# Shaping a minibinder against a DUF1425 domain-containing protein

The starting design is a 72-residue minibinder that lays two helices against a DUF1425 domain-containing protein from Gammaproteobacteria. All structures and binding outcomes here are computed, and none is measured.

Target sequence: MRLLMALLPVVLLIGCSSKPGIALNNQQRVVMESPVLTAGIIPGSPSVSDSGGQKKATSTLDNNQPHPVTLHYRFYWYDKQGLDLLPVAESRTVTVPANSRVTISSQNGNLDAYSVRVYLYL

Starting design: DEGYRALMQLLKFFDKFKKKGDYRLAKNLLENLQNLRDLGQAEDFDEELEEEVIEYMEREVKKMERERRRAQ

Here is the predicted structure of the unmutated complex.
């Protein structure tokens, strides 16, 4: 019970720490709020490859519920320096069937495209 | 309360992946939970319980990795 001592000095009430979504130079590959994960969607880290003269990013979404789950996703593309590339891709919707895996993707024709971050939300 | 149930549900998913020997899903779940913690995106999770869950998953994924190496 080493709690507090009392006074509730306050300070460490950090329970509401909301950190910014991503460190620019270390690019998180998947960004989401916990409801996506607890809804049963387990994402895989995106992979980037060359496809048809463009860069293509793909990521898997596994649904571990016995019912379909619908969610939204958006890819953000970055150059080698970690700076975002415009225009930002549109948000898209996907339904992952019960106990199934789907692949989501994005393509970017910008010659500087290097890495991605995919944002997932319900 | 909701955060507790959410973490227990994630543990159920993880244990299912472990029973199936599904290293990829087990590791992906761990990584996503670690990211949520590091980015502060898990607003309803009890921080101490979340860390205990992550530590458990880290140990189990390491065991799975060792088993995969021995099977080579």
């Amino acid at each position: 019970m080493r709690l507090l001592m009392a006074l509730l000095p306050v300070v460490l009430l950090i329970g509401c720490s909301s950190k910014p979504g991503i460190a620019l130079n270390n690019q998180q590959r998947v960004v989401m709020e916990s409801p996506v994960l607890t809804a049963g969607i387990i994402p895989g880290s995106p992979s980037v490859s060359d496809s048809g003269g463009q860069k293509k990013a793909t990521s898997t979404l596994d649904n571990n519920q016995p019912h379909p789950v619908t969610l939204h996703y958006r890819f953000y593309w970055y150059d080698k320096q970690g700076l975002d590339l415009l225009p930002v891709a549109e948000s898209r919707t996907v339904t992952v069937p019960a106990n199934s895996r789907v692949t989501i993707s994005s393509q970017n024709g910008n010659l500087d495209a290097y890495s991605v971050r995919v944002y997932l939300y319900l | 309360d909701e955060g507790y149930r959410a973490l227990m549900q994630l543990l159920k998913f993880f244990d299912k992946f472990k029973k199936k020997g599904d290293y990829r899903l087990a590791k992906n779940l761990l990584e996503n939970l670690q990211n949520l913690r590091d980015l502060g995106q898990a607003e309803d999770f009890d921080e101490e319980l979340e860390e205990e869950v992550i530590e458990y998953m880290e140990r189990e994924v390491k065991k799975m990795e060792r088993e995969r190496r021995r099977a080579q």

From the binder's first helix, Leu10, Phe13 and Phe17 cover a patch formed by target Leu37, Thr38, Gly40, Ile42 and Asn64. From the second, Leu25, Leu29, Asn32 and Leu36 follow the surface from target Ile42 to Met32, while Arg24 forms a salt bridge with target Asp62. This design is the current lead until a variant surpasses it.

## F13Y and F45Y

Binder Phe13 rests on target Gly40 and Asn64, and Phe45, in a binder loop, rests on target Ser34. Does turning both into tyrosine improve binding?

No, predicted binding is far worse, and the model finds no reliable placement for the binder. Each ring gains a hydroxyl that may be costly to bury, but this pair cannot show which mutation is responsible.

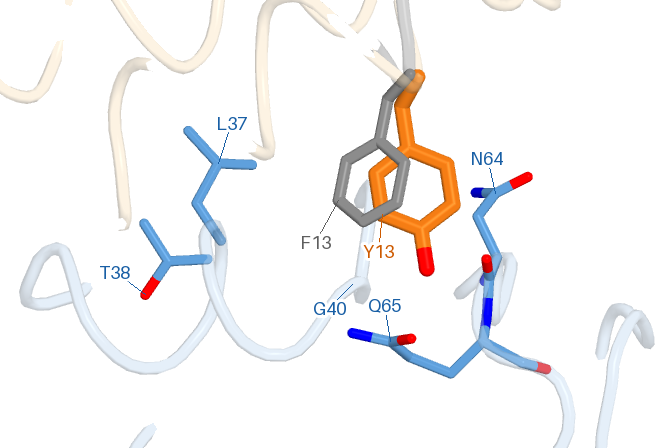
F13Y overlaid on the earlier pose, with the old side chain gray, the new one orange and target residues, including Gly40 and Asn64, blue. In every panel, a dashed line is a polar contact in that particular model; the text goes by what most predictions agree on, which may be fewer bonds.

## L36K

Leu36, on the binder's second helix, lies against target Met32, Glu33 and Ser34. Is lysine here bad news for binding?

Yes, the prediction is very bad news, with no dependable pose. Although target Glu33 offers an opposite charge, leucine's nonpolar fit against Met32 probably matters more.

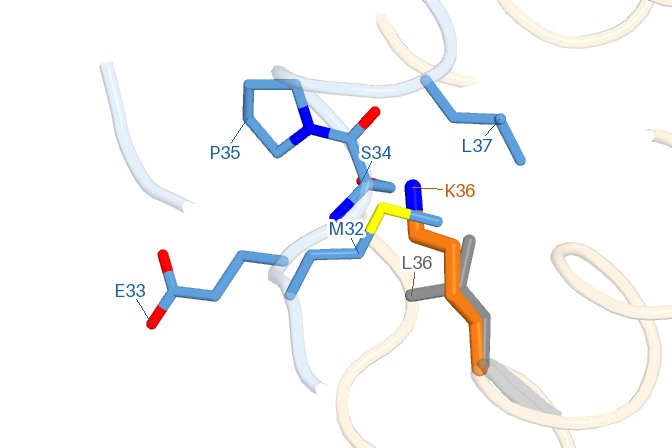
L36K overlaid on the earlier pose, near target Met32, Glu33 and Ser34.

## L39D

Leu39, further along that helix, has no consistent contact with the target. With aspartate in its place, is binding tighter, looser or the same?

Far looser, by prediction, and no clear pose emerges. Lost contacts do not explain this. Aspartate may weaken the helix or bring a charge where water cannot easily reach it.

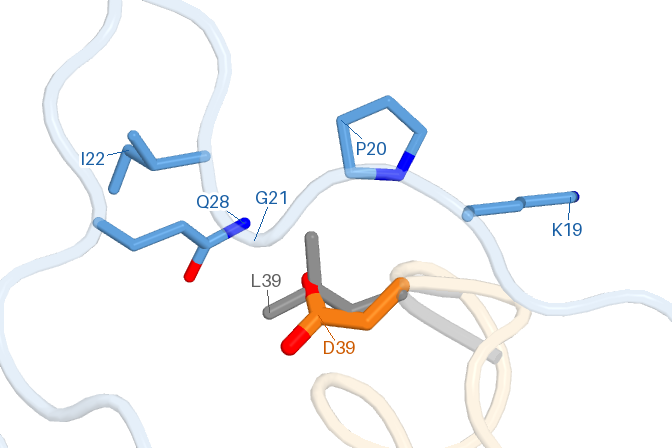
L39D overlaid on the earlier pose, near target Pro20, Ile22 and Gln28.

## L39F

If the same loosely engaged Leu39 becomes phenylalanine, does the binder lose its grip?

No, its modelled grip stays about the same. The ring meets target Leu24 and Gln28, and binder Gln41 gains a hydrogen bond to that glutamine. A larger nonpolar group seems tolerated without being useful, so the starting design remains the current lead.

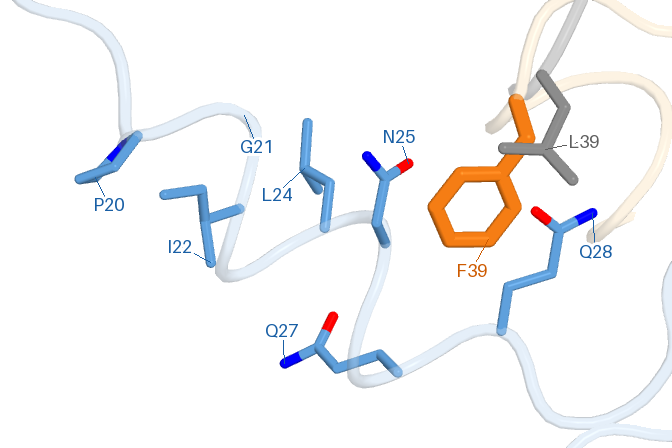
L39F near target Leu24, Gln27 and Gln28.

## Q9N

Gln9, on the binder's first helix, only grazes target Thr38. Does shortening it to asparagine improve binding?

No, it makes predicted binding worse. Asn9 holds no steady contact, and binder Leu36 and Phe45 come away from target Glu33 and Ser34, respectively. Asparagine suits helices less well than glutamine, which might explain effects so far from the mutation.

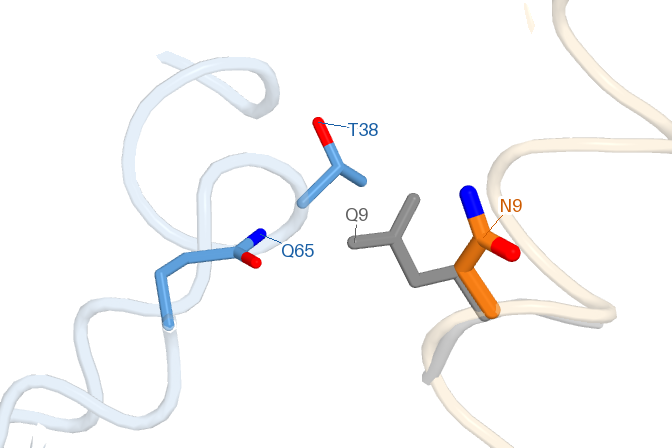
Q9N near target Thr38 and Gln65.

## L10I and N35H

Binder Leu10 sits on target Leu37 and Thr38, while Asn35, on the second helix, brushes target Val30. Are isoleucine and histidine at these positions bad news?

Yes, computed binding weakens. Ile10 keeps the same partners and His35 meets target Gln27, but the pose shifts and binder Leu36 leaves target Glu33. The altered shapes may seat the helices less well, though neither mutation can be singled out.

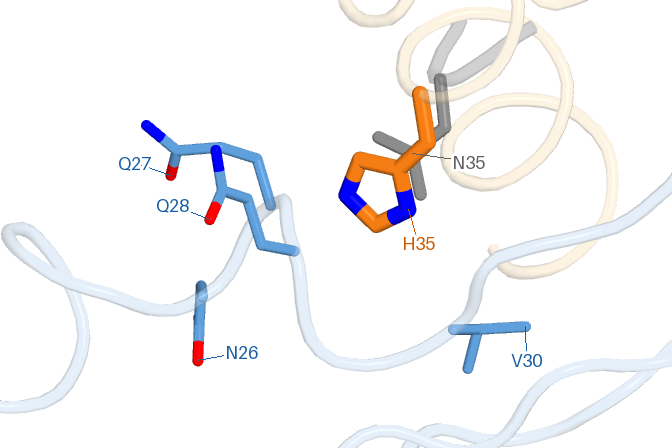
N35H near target Gln27 and Val30.

## A6E

Ala6, on the binder's first helix, scarcely reaches target Thr38. What is the verdict on glutamate: tighter, looser or the same?

Tighter, the model predicts. Glu6 lies against target Thr38 and hydrogen bonds to Ser34, so its length appears to bring a polar partner within reach. A6E is carried forward in the current lead.

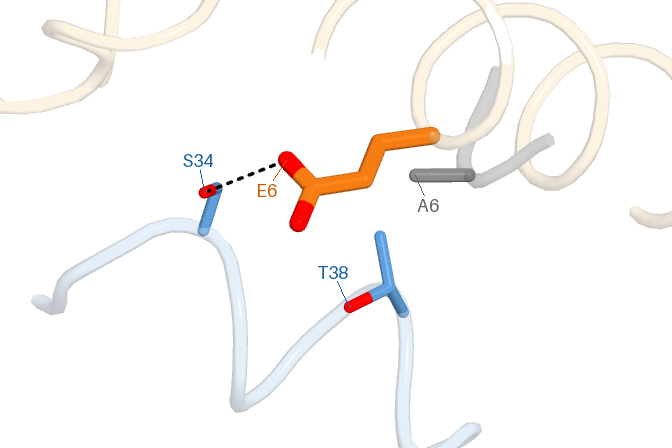
A6E near target Ser34 and Thr38.

## F17S

Phe17, on the binder's first helix, covers target Ile42 and Asn64. Would serine here loosen the grip?

Yes, the predicted grip loosens greatly, and the binder's placement becomes uncertain. A small polar side chain probably cannot replace the ring's broad cover over this patch.

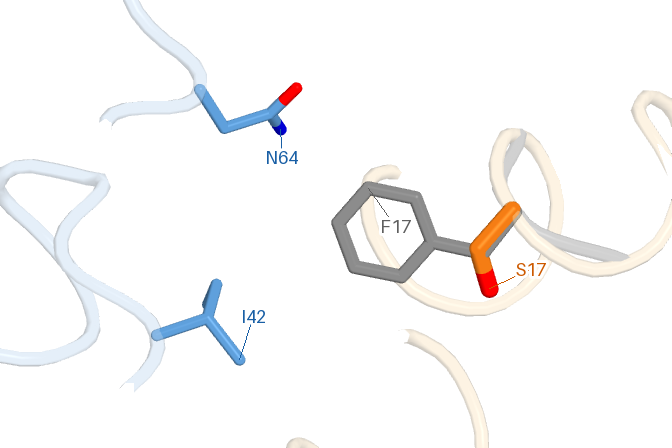
F17S overlaid on the earlier pose, near target Ile42 and Asn64.

## E6K

Binder Glu6 touches target Thr38 and hydrogen bonds to Ser34. Does reversing its charge with lysine improve binding?

No, modelled binding is worse. Lys6 still reaches target Thr38 but loses the bond to Ser34, which binder Asp44 picks up. That serine seems better served from position 6 by an acceptor such as glutamate.

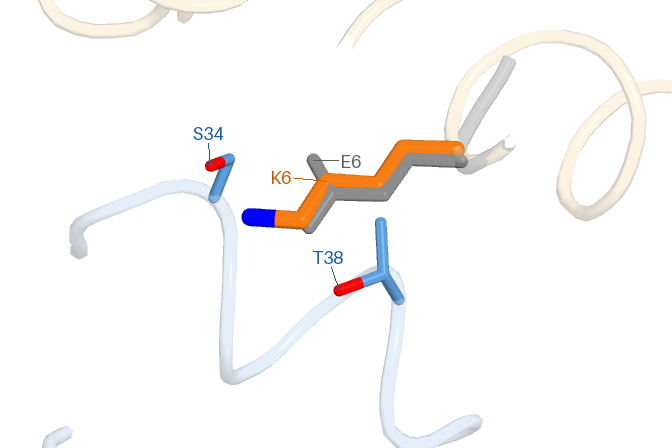
E6K near target Ser34 and Thr38.

## L10R and R24M

Binder Leu10 contacts target Leu37 and Thr38, and binder Arg24 pairs with target Asp62 close to the like-charged Arg101. Is it bad news to put arginine at 10 and methionine at 24?

Yes, predicted binding falls sharply, with no trustworthy pose. One mutation puts charge on a largely nonpolar patch and the other removes a salt bridge, so either could contribute.

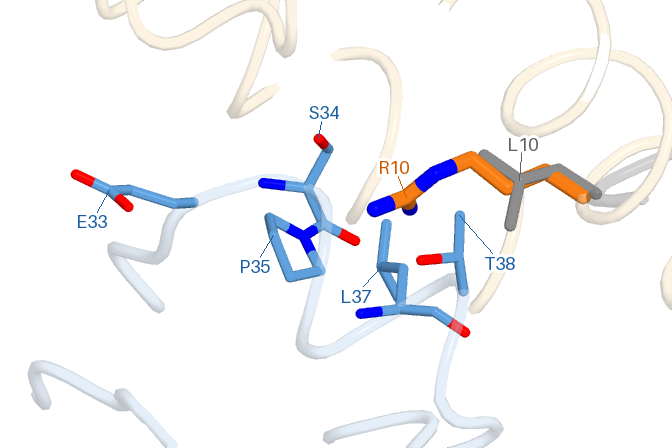
L10R overlaid on the earlier pose, near target Leu37 and Thr38.

## L7I and F13I

On the binder's first helix, Leu7 has no regular target partner, while Phe13 covers target Gly40 and Asn64. With isoleucine at both, is binding tighter, looser or unchanged?

Much looser, as modelled. Ile7 stays unengaged, and Ile13 merely skims target Asn64. Losing a flat ring over the glycine is a plausible cause, although L7I may also play a part.

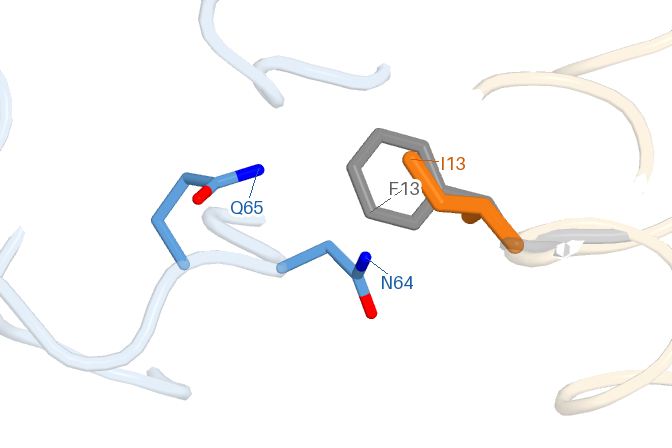
F13I near target Asn64 and Gln65, with the old binder overlaid on the new pose.

## L29A

Leu29, on the binder's second helix, nestles against target Leu37 and Ile42. Would trimming it to alanine cost the binder its grip?

Yes, the expected grip is far weaker, and no pose is convincing. Alanine probably leaves a gap in the nonpolar middle of the interface.

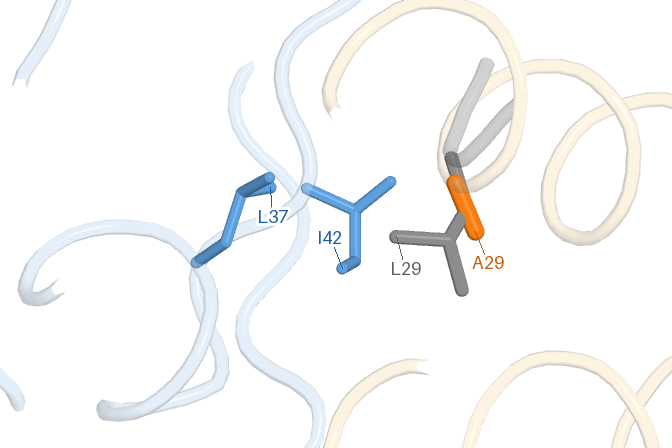
L29A overlaid on the earlier pose, near target Leu37 and Ile42.

## L39N

In the current lead, binder Leu39 touches target Val31. Does asparagine here improve binding?

No, computed binding worsens. Asn39 contacts target Gln28 and hydrogen bonds to it, but binder Lys16 and Glu31 lose their bonds to target Asn64 and Ser45. Together with L39D and L39F, this suggests a preference for nonpolar side chains here.

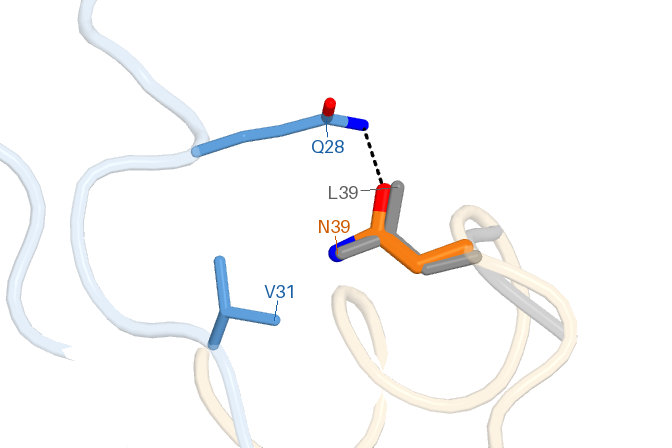
L39N near target Gln28 and Val31, with the old binder overlaid on the new pose.

## F13R and R24Y

Binder Phe13 lies over target Gly40 and Asn64, and binder Arg24 bridges to target Asp62. Are arginine at 13 and tyrosine at 24 bad news?

Yes, very bad news for predicted binding. Arg13 hydrogen bonds to the backbone of target Leu37 and Thr38, but Tyr24 finds no lasting partner, and binder Lys16 and Glu31 again lose their bonds. The new bonds apparently cannot repay the combined losses.

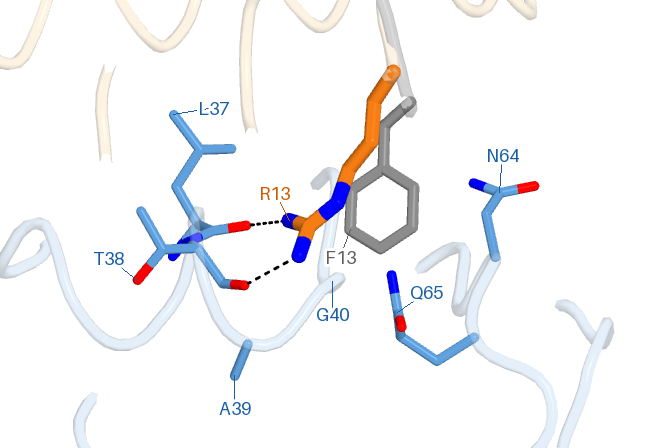
F13R near target Leu37, Thr38, Gly40 and Asn64.

## R24S and L29Q

Binder Arg24 pairs with target Asp62, and binder Leu29 meets target Leu37 and Ile42. What is the verdict on serine at 24 with glutamine at 29?

Looser, by prediction. Ser24 has no steady contact, and Gln29 only brushes leucine's former partners. The drop is smaller than with L29A, perhaps because glutamine fills more of the space, but each mutation's share is unknown.

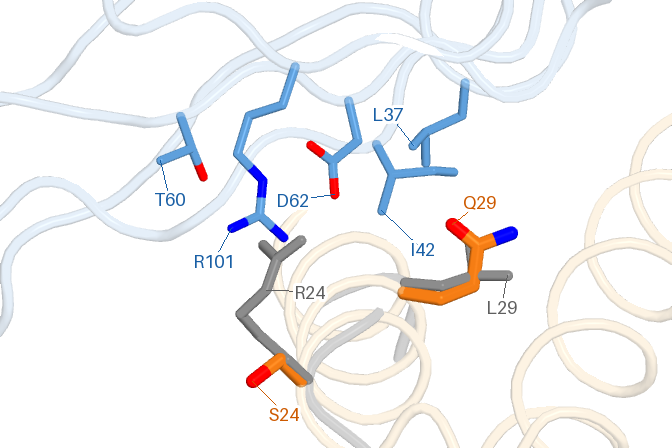
L29Q and R24S near target Leu37, Ile42, Asp62 and Arg101.

## L29S and N32M

Binder Leu29 touches target Leu37 and Ile42. A helical turn away, Asn32 fits among target Met32, Leu37 and Pro43 and hydrogen bonds to the proline's backbone. Would serine at 29 and methionine at 32 loosen the grip?

Yes, the modelled grip loosens drastically, leaving no reliable pose. Serine may open a gap much as alanine seems to, and methionine cannot donate asparagine's hydrogen bond. The two effects are not separated here.

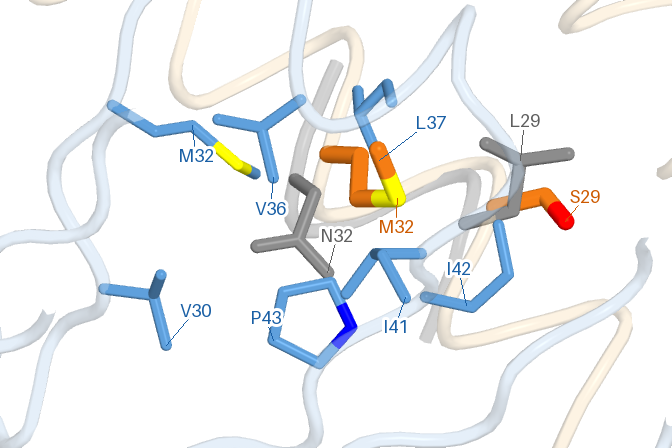
N32M and L29S overlaid on the earlier pose, near target Met32, Leu37, Ile42 and Pro43.

## N28R

Asn28, on the binder's second helix, leans on target Pro43. Does arginine here improve binding?

Yes, predicted binding improves, and N28R joins A6E in the current lead. Arg28 stretches along target Ile42, Pro43 and Gly44, hydrogen bonds to Thr60 and forms a salt bridge with Asp62. Binder Lys16 also gains a bond to the backbone of target Asn64. The long stem and charged tip seem to outweigh losses elsewhere, including binder Leu29's contact with target Ile42.

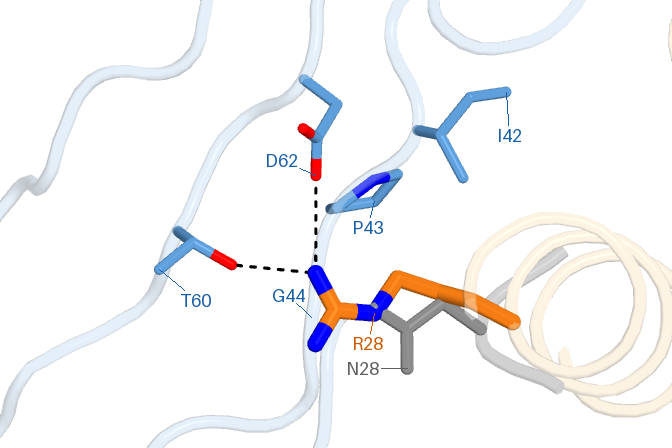
N28R near target Ile42, Pro43, Gly44, Thr60 and Asp62.

## F17S and L39D

Binder Phe17 now rests on target Asn64, and binder Leu39 on target Val31. Are serine at 17 and aspartate at 39 bad news in this setting?

Yes, computed binding is far worse, with no settled placement. Each mutation is strongly unfavorable alone in an earlier variant, and Arg28 apparently cannot compensate for the pair.

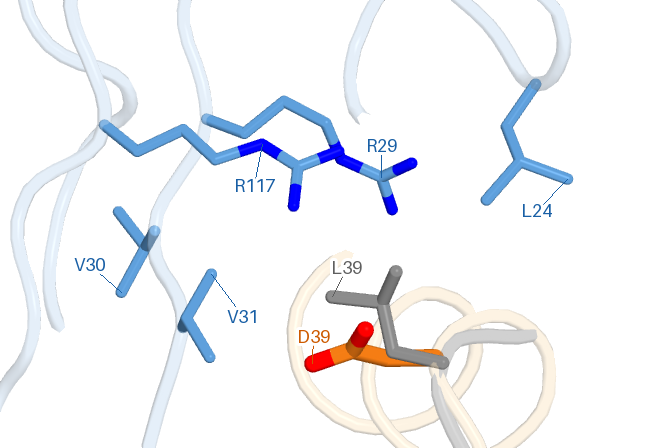
L39D overlaid on the earlier pose, near target Leu24, Arg29 and Val31.

## Q41L and F45Y

In the binder's loop, Gln41 lightly touches target Val31 through Ser34, and Phe45 sits on that serine. With leucine at 41 and tyrosine at 45, is binding tighter, looser or the same?

Tighter, the model predicts, and both mutations are kept. Leu41 grazes target Val31, Met32 and Ser34, while Tyr45 skims target Ser34 and Thr38. Such light contacts do not explain the gain, and neither mutation can take sole credit. Since tyrosine is acceptable at 45 here, F13Y looks the likelier problem in the first variant.

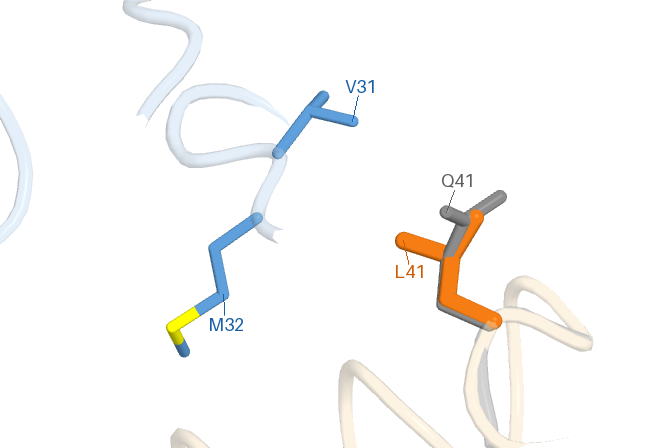
Q41L near target Val31 and Met32, with the old binder overlaid on the new pose.

## A6E, N28R, Q41L and F45Y together

The best design overall carries these four mutations. Its interface is modelled with confidence, and its predicted binding is far better than that of the start.

Final design: DEGYRELMQLLKFFDKFKKKGDYRLAKRLLENLQNLRDLGLAEDYDEELEEEVIEYMEREVKKMERERRRAQ

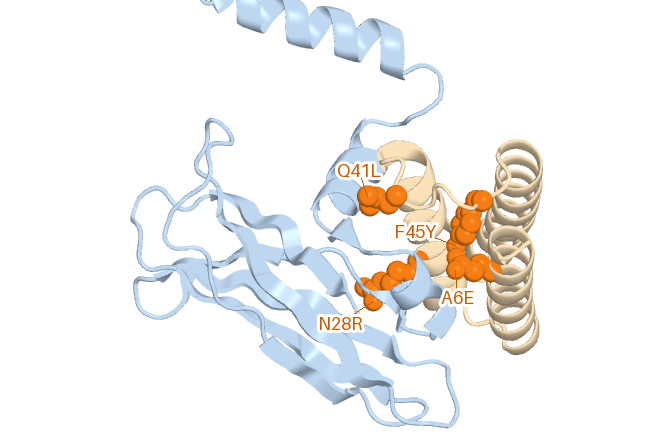
The final complex, with the target pale blue, the binder pale orange and side chains that differ from the start as orange spheres.

## What does this target want from a binder?

The predictions favor a well-filled nonpolar core over target Met32, Leu37, Gly40, Ile42 and Asn64. On the binder, that means phenylalanine at 13 and 17 and leucine at 10, 25, 29 and 36. Single mutations support this at 17, 29 and 36, whereas the case for the others rests on paired mutations or contacts alone.

Around that core, they favor polar side chains that reach a partner: glutamate at 6 beside target Ser34 and Thr38, and arginine at 28 joining Arg24 at target Asp62. In the final model, binder Lys16, Asn32 and Asn35 also hydrogen bond to the target's backbone. Position 39 does best when nonpolar, and Leu41 and Tyr45 are favored as a pair.

The predictions argue against shrinking or charging the core, placing lysine at 6, and putting asparagine at 9 or either asparagine or aspartate at 39. They also suggest that a new hydrogen bond is a poor trade when it costs established packing.